The target is the CdiA-CT RNase A domain-containing protein of Nocardiopsaceae bacterium YIM 96095.

Target sequence: MGGHTLDRHVGKDVEWLRRRAERDDLPQASSFTDQRTAEIAISNSLARNQNRIDNWINDADDAGQLVISKDPAGGNVGPIVRRDGSVKDGRKVTIVLRKDPNSDTGYRVHTAYPDK

Starting nanobody, numbered sequentially along the chain: QVQLVESGGGLVQAGGSLRLSCAASGSSIILYVMGWYRQAPGKQREVVATSPFIGITKYADSVKGRFTISRDNDKNTVDLQMNNLKPEDTADYYCRAESLLESSPQYDYWGQGTQVTVSS

All structures and outcomes here are computed, with each edit's effect inferred from a predicted interface rather than measured.

If the binder undergoes I56N and T57E in CDR2, its complex with the target is predicted to form more readily. Neither position holds a steady target contact before or after, so the contacts do not explain the gain. Both edits carry forward, and this candidate becomes the incumbent.

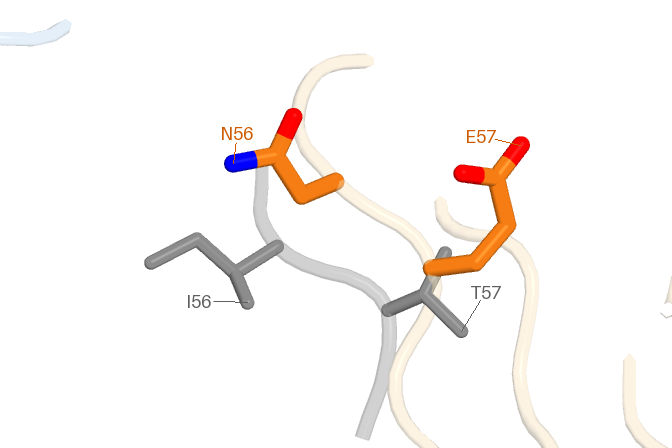
I56N and T57E, with no target residue near enough to draw; in close-ups, old side chains are gray, new ones orange and target residues blue. Here and below, any dashes link polar atoms that lie close in one sampled model; the text counts only contacts that most of the models share.

The combination of I30K in CDR1 with L100F and E102Y in CDR3 is predicted to reduce affinity sharply against the incumbent. In the incumbent, I30 rests on the target's E39, while L100 and E102 both form backbone hydrogen bonds with the target's V109. The binder's E102 also makes a salt bridge to the target's R98 and a hydrogen bond to its H110. Tyrosine cannot keep that salt bridge, but the candidate has no reliable placement on the target, and any of the edits could be responsible.

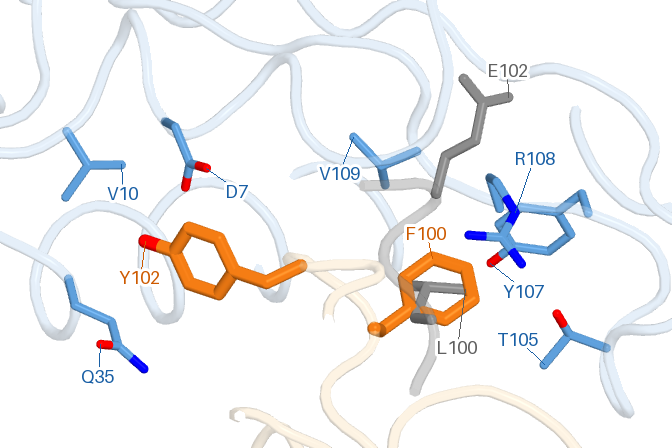
L100F and E102Y, with target residues including Y107, R108 and V109.

As a result of V33K in CDR1 and S103Y and S104Q in CDR3, predicted affinity falls steeply. The binder's V33 lies against the target's D104 and its S103 against the target's T5, while its S104 has no lasting contact. Lysine near an aspartate looks attractive, but all three replacements add bulk, which may be why no convincing complex emerges.

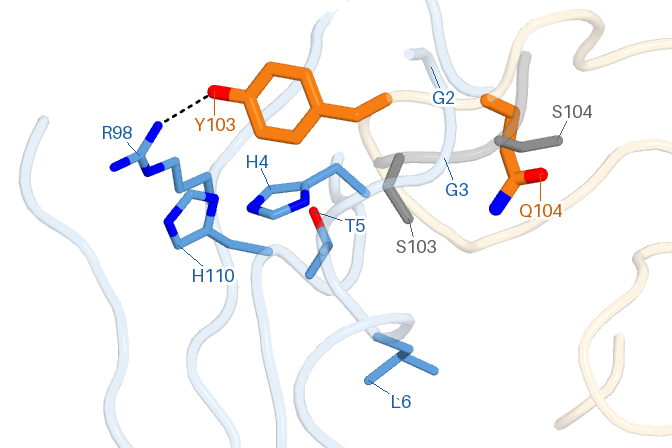
S103Y and S104Q, with target residues including G2, H4, T5 and H110.

With V33I, E98R and L100F, the complex is expected to form far less readily. The incumbent's E98, in CDR3, hydrogen-bonds to the backbone of the target's D104 and makes a salt bridge with its R108. Arginine would turn that attraction into repulsion. This is a plausible reason for losing a well-defined binding mode, though the other edits may contribute.

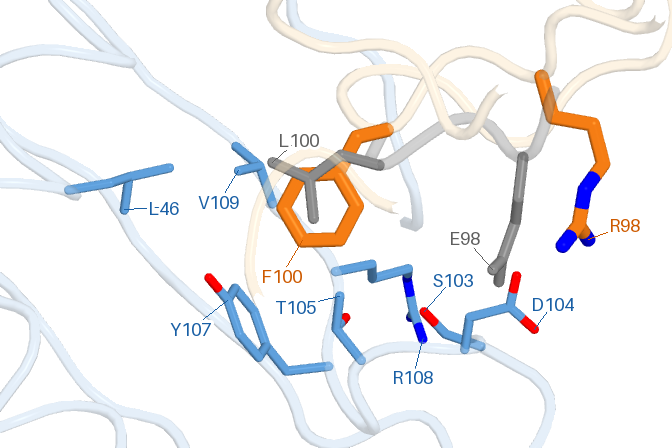
L100F and E98R, with target residues including D104, Y107 and R108.

Compared with the incumbent, L100F with L101N is predicted to reduce affinity greatly. The binder's L100 packs against the target's Y107 and V109, and L101 against its T5 and V109. One leucine becomes a rigid ring and the other a polar amide, and the model no longer settles on a pose. I suspect this patch prefers aliphatic side chains, but the two effects cannot be separated.

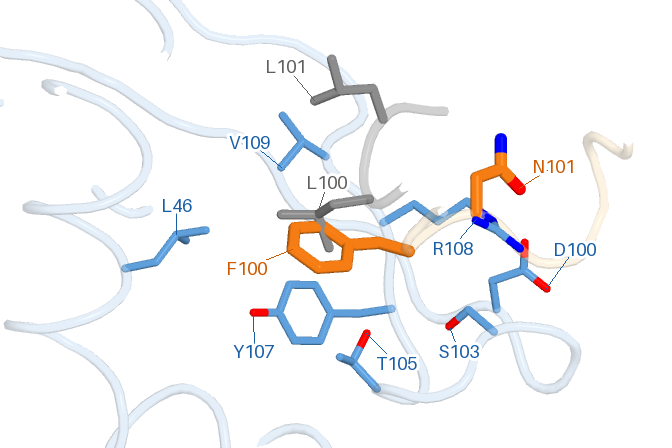
L100F and L101N, laid onto the incumbent's pose, with target residues including Y107, R108 and V109.

Following E98D and Q106K in CDR3, predicted affinity decreases. Aspartate keeps the hydrogen bond to the target's D104 and the salt bridge to its R108, but no longer packs against its S103. The binder's E102 also loses its salt bridge with the target's R98. Position 106 has no steady contact either way, so the shorter acid is the likelier cause, though it is not isolated here.

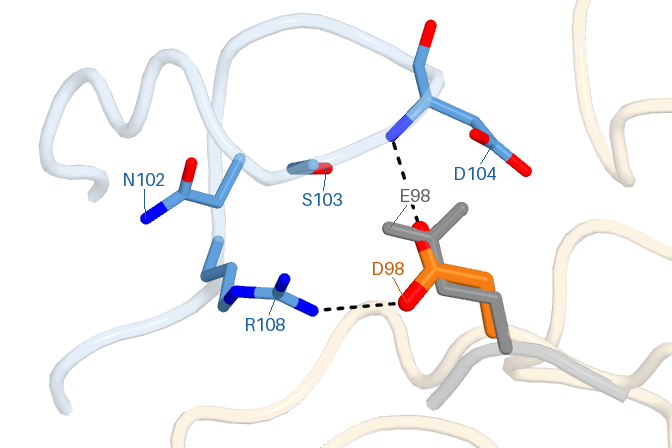
E98D, with the target's N102, S103, D104 and R108.

If the binder takes F53L and I54P in CDR2 together with E98D, the complex is predicted to form more readily. F53 touches the target's L46, whereas leucine reaches both L46 and A47, perhaps because it fits that nonpolar helix surface better. Proline gives up the contacts I54 makes with the target's A47 and Q50, and might instead help by stiffening the loop. D98 keeps the hydrogen bond and salt bridge, although E102 again loses its bridge to the target's R98. No single edit can take the credit, and all three pass into the new incumbent.

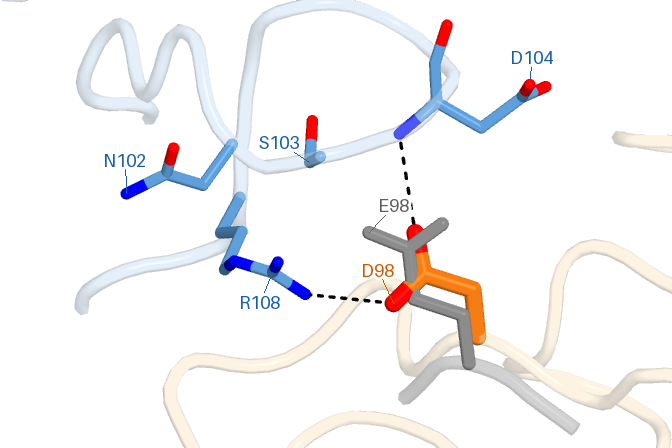
E98D, with the target's N102, S103, D104 and R108.

Introducing L31F in CDR1, P52T in CDR2 and S99E in CDR3 is predicted to weaken binding severely. The binder's L31 lies across E39, I42 and S43 of the target helix, P52 rests on the target's T105, and the backbone of S99 hydrogen-bonds to the target's R108. Larger side chains at 31 and 99 might crowd these sites, but there is no trustworthy pose in which to check.

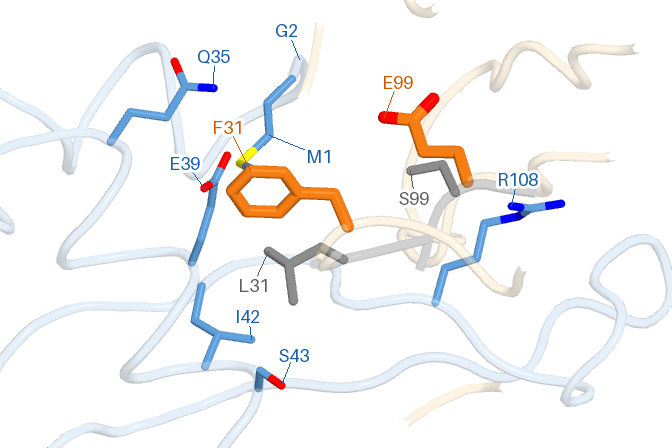
L31F and S99E, laid onto the incumbent's pose, with target residues including E39, I42, S43 and R108.

As a result of L31M alone, predicted affinity decreases. Methionine still touches the target's E39 and I42 but lets go of S43. Both side chains are hydrophobic, so the likely difference is shape, with branched leucine covering the helix better than a flexible, unbranched chain.

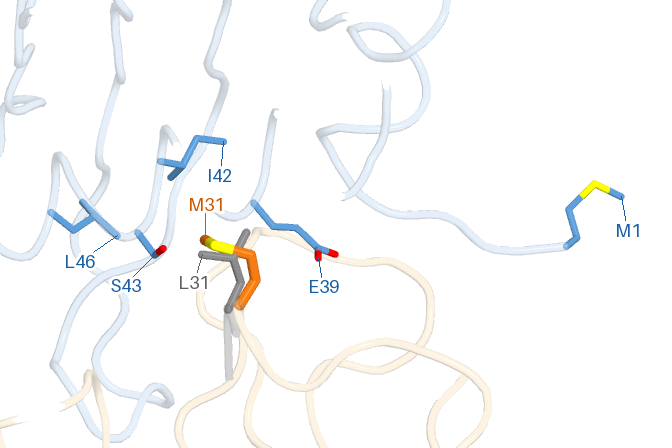
L31M, with target residues including E39, I42 and S43.

Given I30M, T50L in CDR2 and L100Y, the complex is expected to form much less readily. In the incumbent, I30 contacts the target's E39, T50 only grazes its D104, and L100 sits against its Y107. The candidate's placement is too uncertain to read contacts from. A ring at 100 again accompanies a large loss, though again alongside other edits.

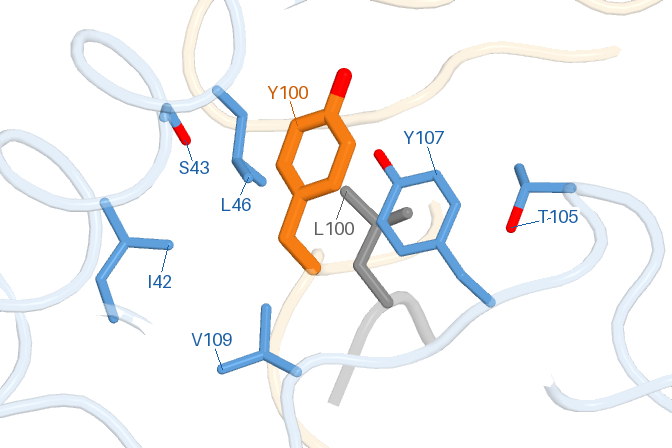
L100Y, with target residues including L46, Y107 and V109.

Relative to the incumbent, D98I, L100V and L101F are together predicted to reduce affinity drastically. Isoleucine has no carboxylate to offer the target's R108, while valine shortens the side chain facing its Y107 and phenylalanine enlarges the one facing its V109. Any of these could explain why no dependable complex is found.

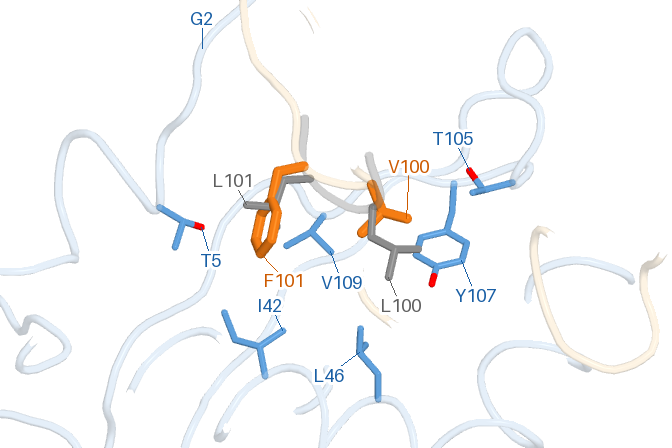
L101F and L100V, with target residues including T5, Y107 and V109.

With I30V, S99D and L100T, predicted affinity drops a long way. The edits trim the binder's side chains facing the target's E39 and Y107, and add an acid where its backbone meets the target's R108. The model finds no clear binding mode. Smaller residues at 100 have fared no better than larger ones, which suggests, without proving, that leucine's particular shape matters.

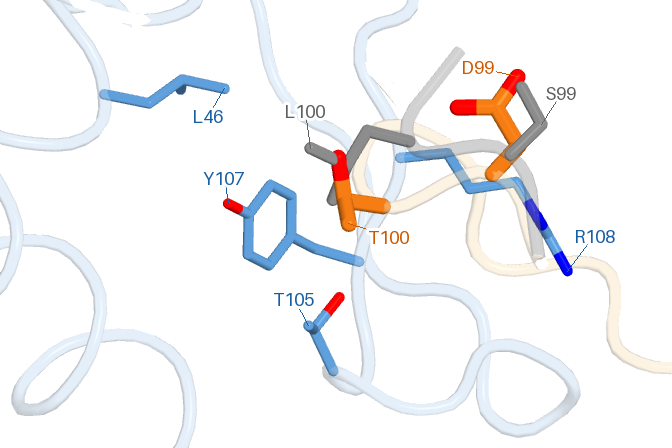
L100T and S99D, laid onto the incumbent's pose, with target residues including T105, Y107 and R108.

If the binder undergoes V33I, L101I and S103W, the complex is predicted to form far less readily. I33 adds the target's T105 to the existing D104 contact, and I101 stays on its V109. The binder's S103 merely brushes the target's G2, whereas tryptophan packs against its T5 and L6. These contacts do not explain the loss, and they show that touching more of the target need not mean a better fit.

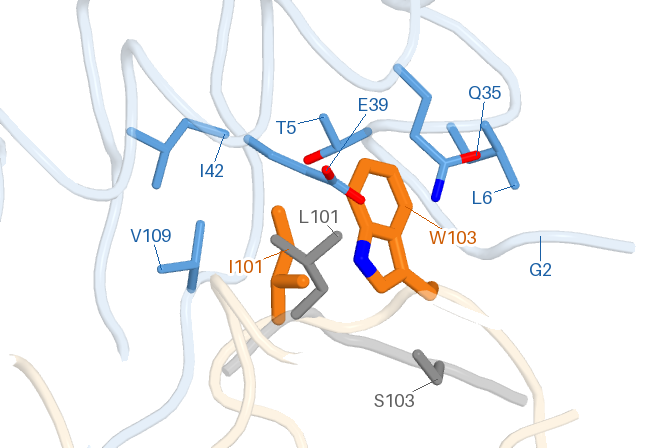
S103W and L101I, with the incumbent laid onto the new pose and target residues including G2, T5, L6 and V109.

L53S in CDR2, combined with S99V and Y107W in CDR3, is predicted to reduce affinity heavily against the incumbent. Serine removes the hydrophobic side chain covering the target's L46 and A47. The other edits add bulk at the binder's S99 and Y107, both of which contact the target's R108. With the docking left unresolved, either site could be at fault.

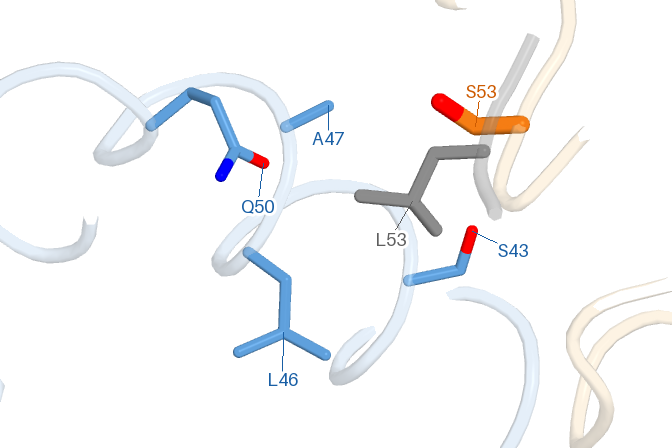
L53S, laid onto the incumbent's pose, with the target's S43, L46, A47 and Q50.

As a result of P52T and L101F, predicted affinity declines sharply. Threonine replaces the rigid proline lying against the target's T105, and phenylalanine replaces the leucine on its V109. A looser CDR2 or a crowded CDR3 might account for the lack of a credible pose. Each edit has appeared in an earlier large loss, but neither has been tried alone.

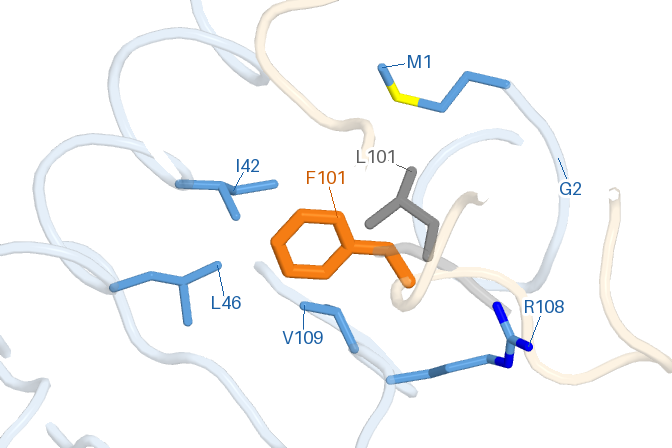
L101F, laid onto the incumbent's pose, with target residues including I42, L46 and V109.

With D98E alone, the complex is predicted to form more readily. Glutamate keeps the hydrogen bond to the target's D104 backbone and the salt bridge to its R108, and adds packing against its S103 and D104. The binder's E102 regains its salt bridge with the target's R98, and the binder's S103 now touches the target's H4. The extra methylene seems to seat CDR3 better, even though it brings the acid close to D104's like charge. This edit is kept, and it implies that the earlier gain with F53L, I54P and E98D came from the CDR2 pair.

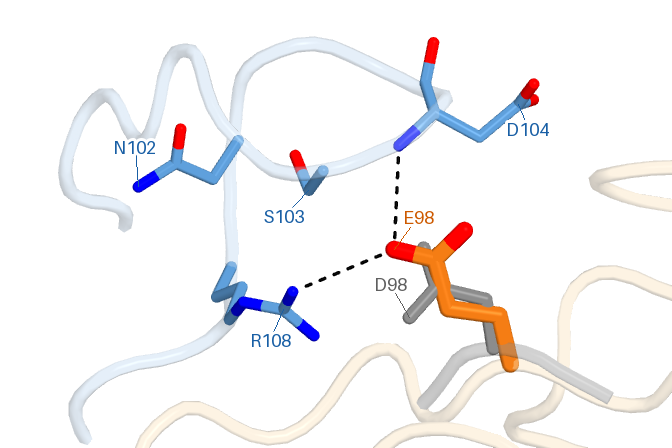
D98E, with the target's N102, S103, D104 and R108.

That candidate is the best of the run. It differs from the start by F53L, I54P, I56N and T57E, all in CDR2, and is predicted to bind far better, with a confidently modelled interface.

Final sequence: QVQLVESGGGLVQAGGSLRLSCAASGSSIILYVMGWYRQAPGKQREVVATSPLPGNEKYADSVKGRFTISRDNDKNTVDLQMNNLKPEDTADYYCRAESLLESSPQYDYWGQGTQVTVSS

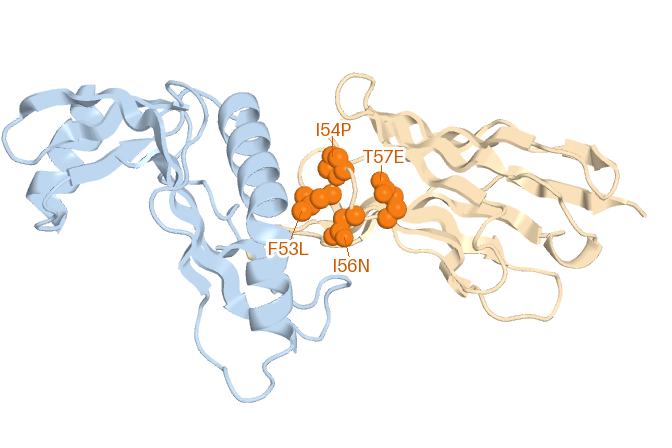
The final complex, with the target in pale blue, the binder in pale orange and the side chains changed from the start as orange spheres.

The predictions favor a binder whose CDR3 runs along the target's R108–H110 strand, held by backbone hydrogen bonds from S99, L100 and E102. They favor acids at 98 and 102 to meet the target's R108 and R98 respectively, with glutamate preferred over aspartate at 98. Between these, small S99 and the leucines at 100 and 101 are best left alone, the leucines covering the target's Y107, V109 and T5.

On the target's helix, the favored side chains are branched and aliphatic: I30 against E39, L31 across E39, I42 and S43, and L53 against L46 and A47. The binder's V33 and P52 rest on the target's D104 and T105. At the edges, the final model has S28 hydrogen-bonding to the target's E39, N56 touching its Q50, and framework D74 forming a salt bridge with its R36.

The predictions argue against methionine at 31. More tentatively, since these edits only came in combinations, they argue against losing the acids at 98 or 102, enlarging 99 or 103, and putting aromatic or polar side chains at 100 or 101.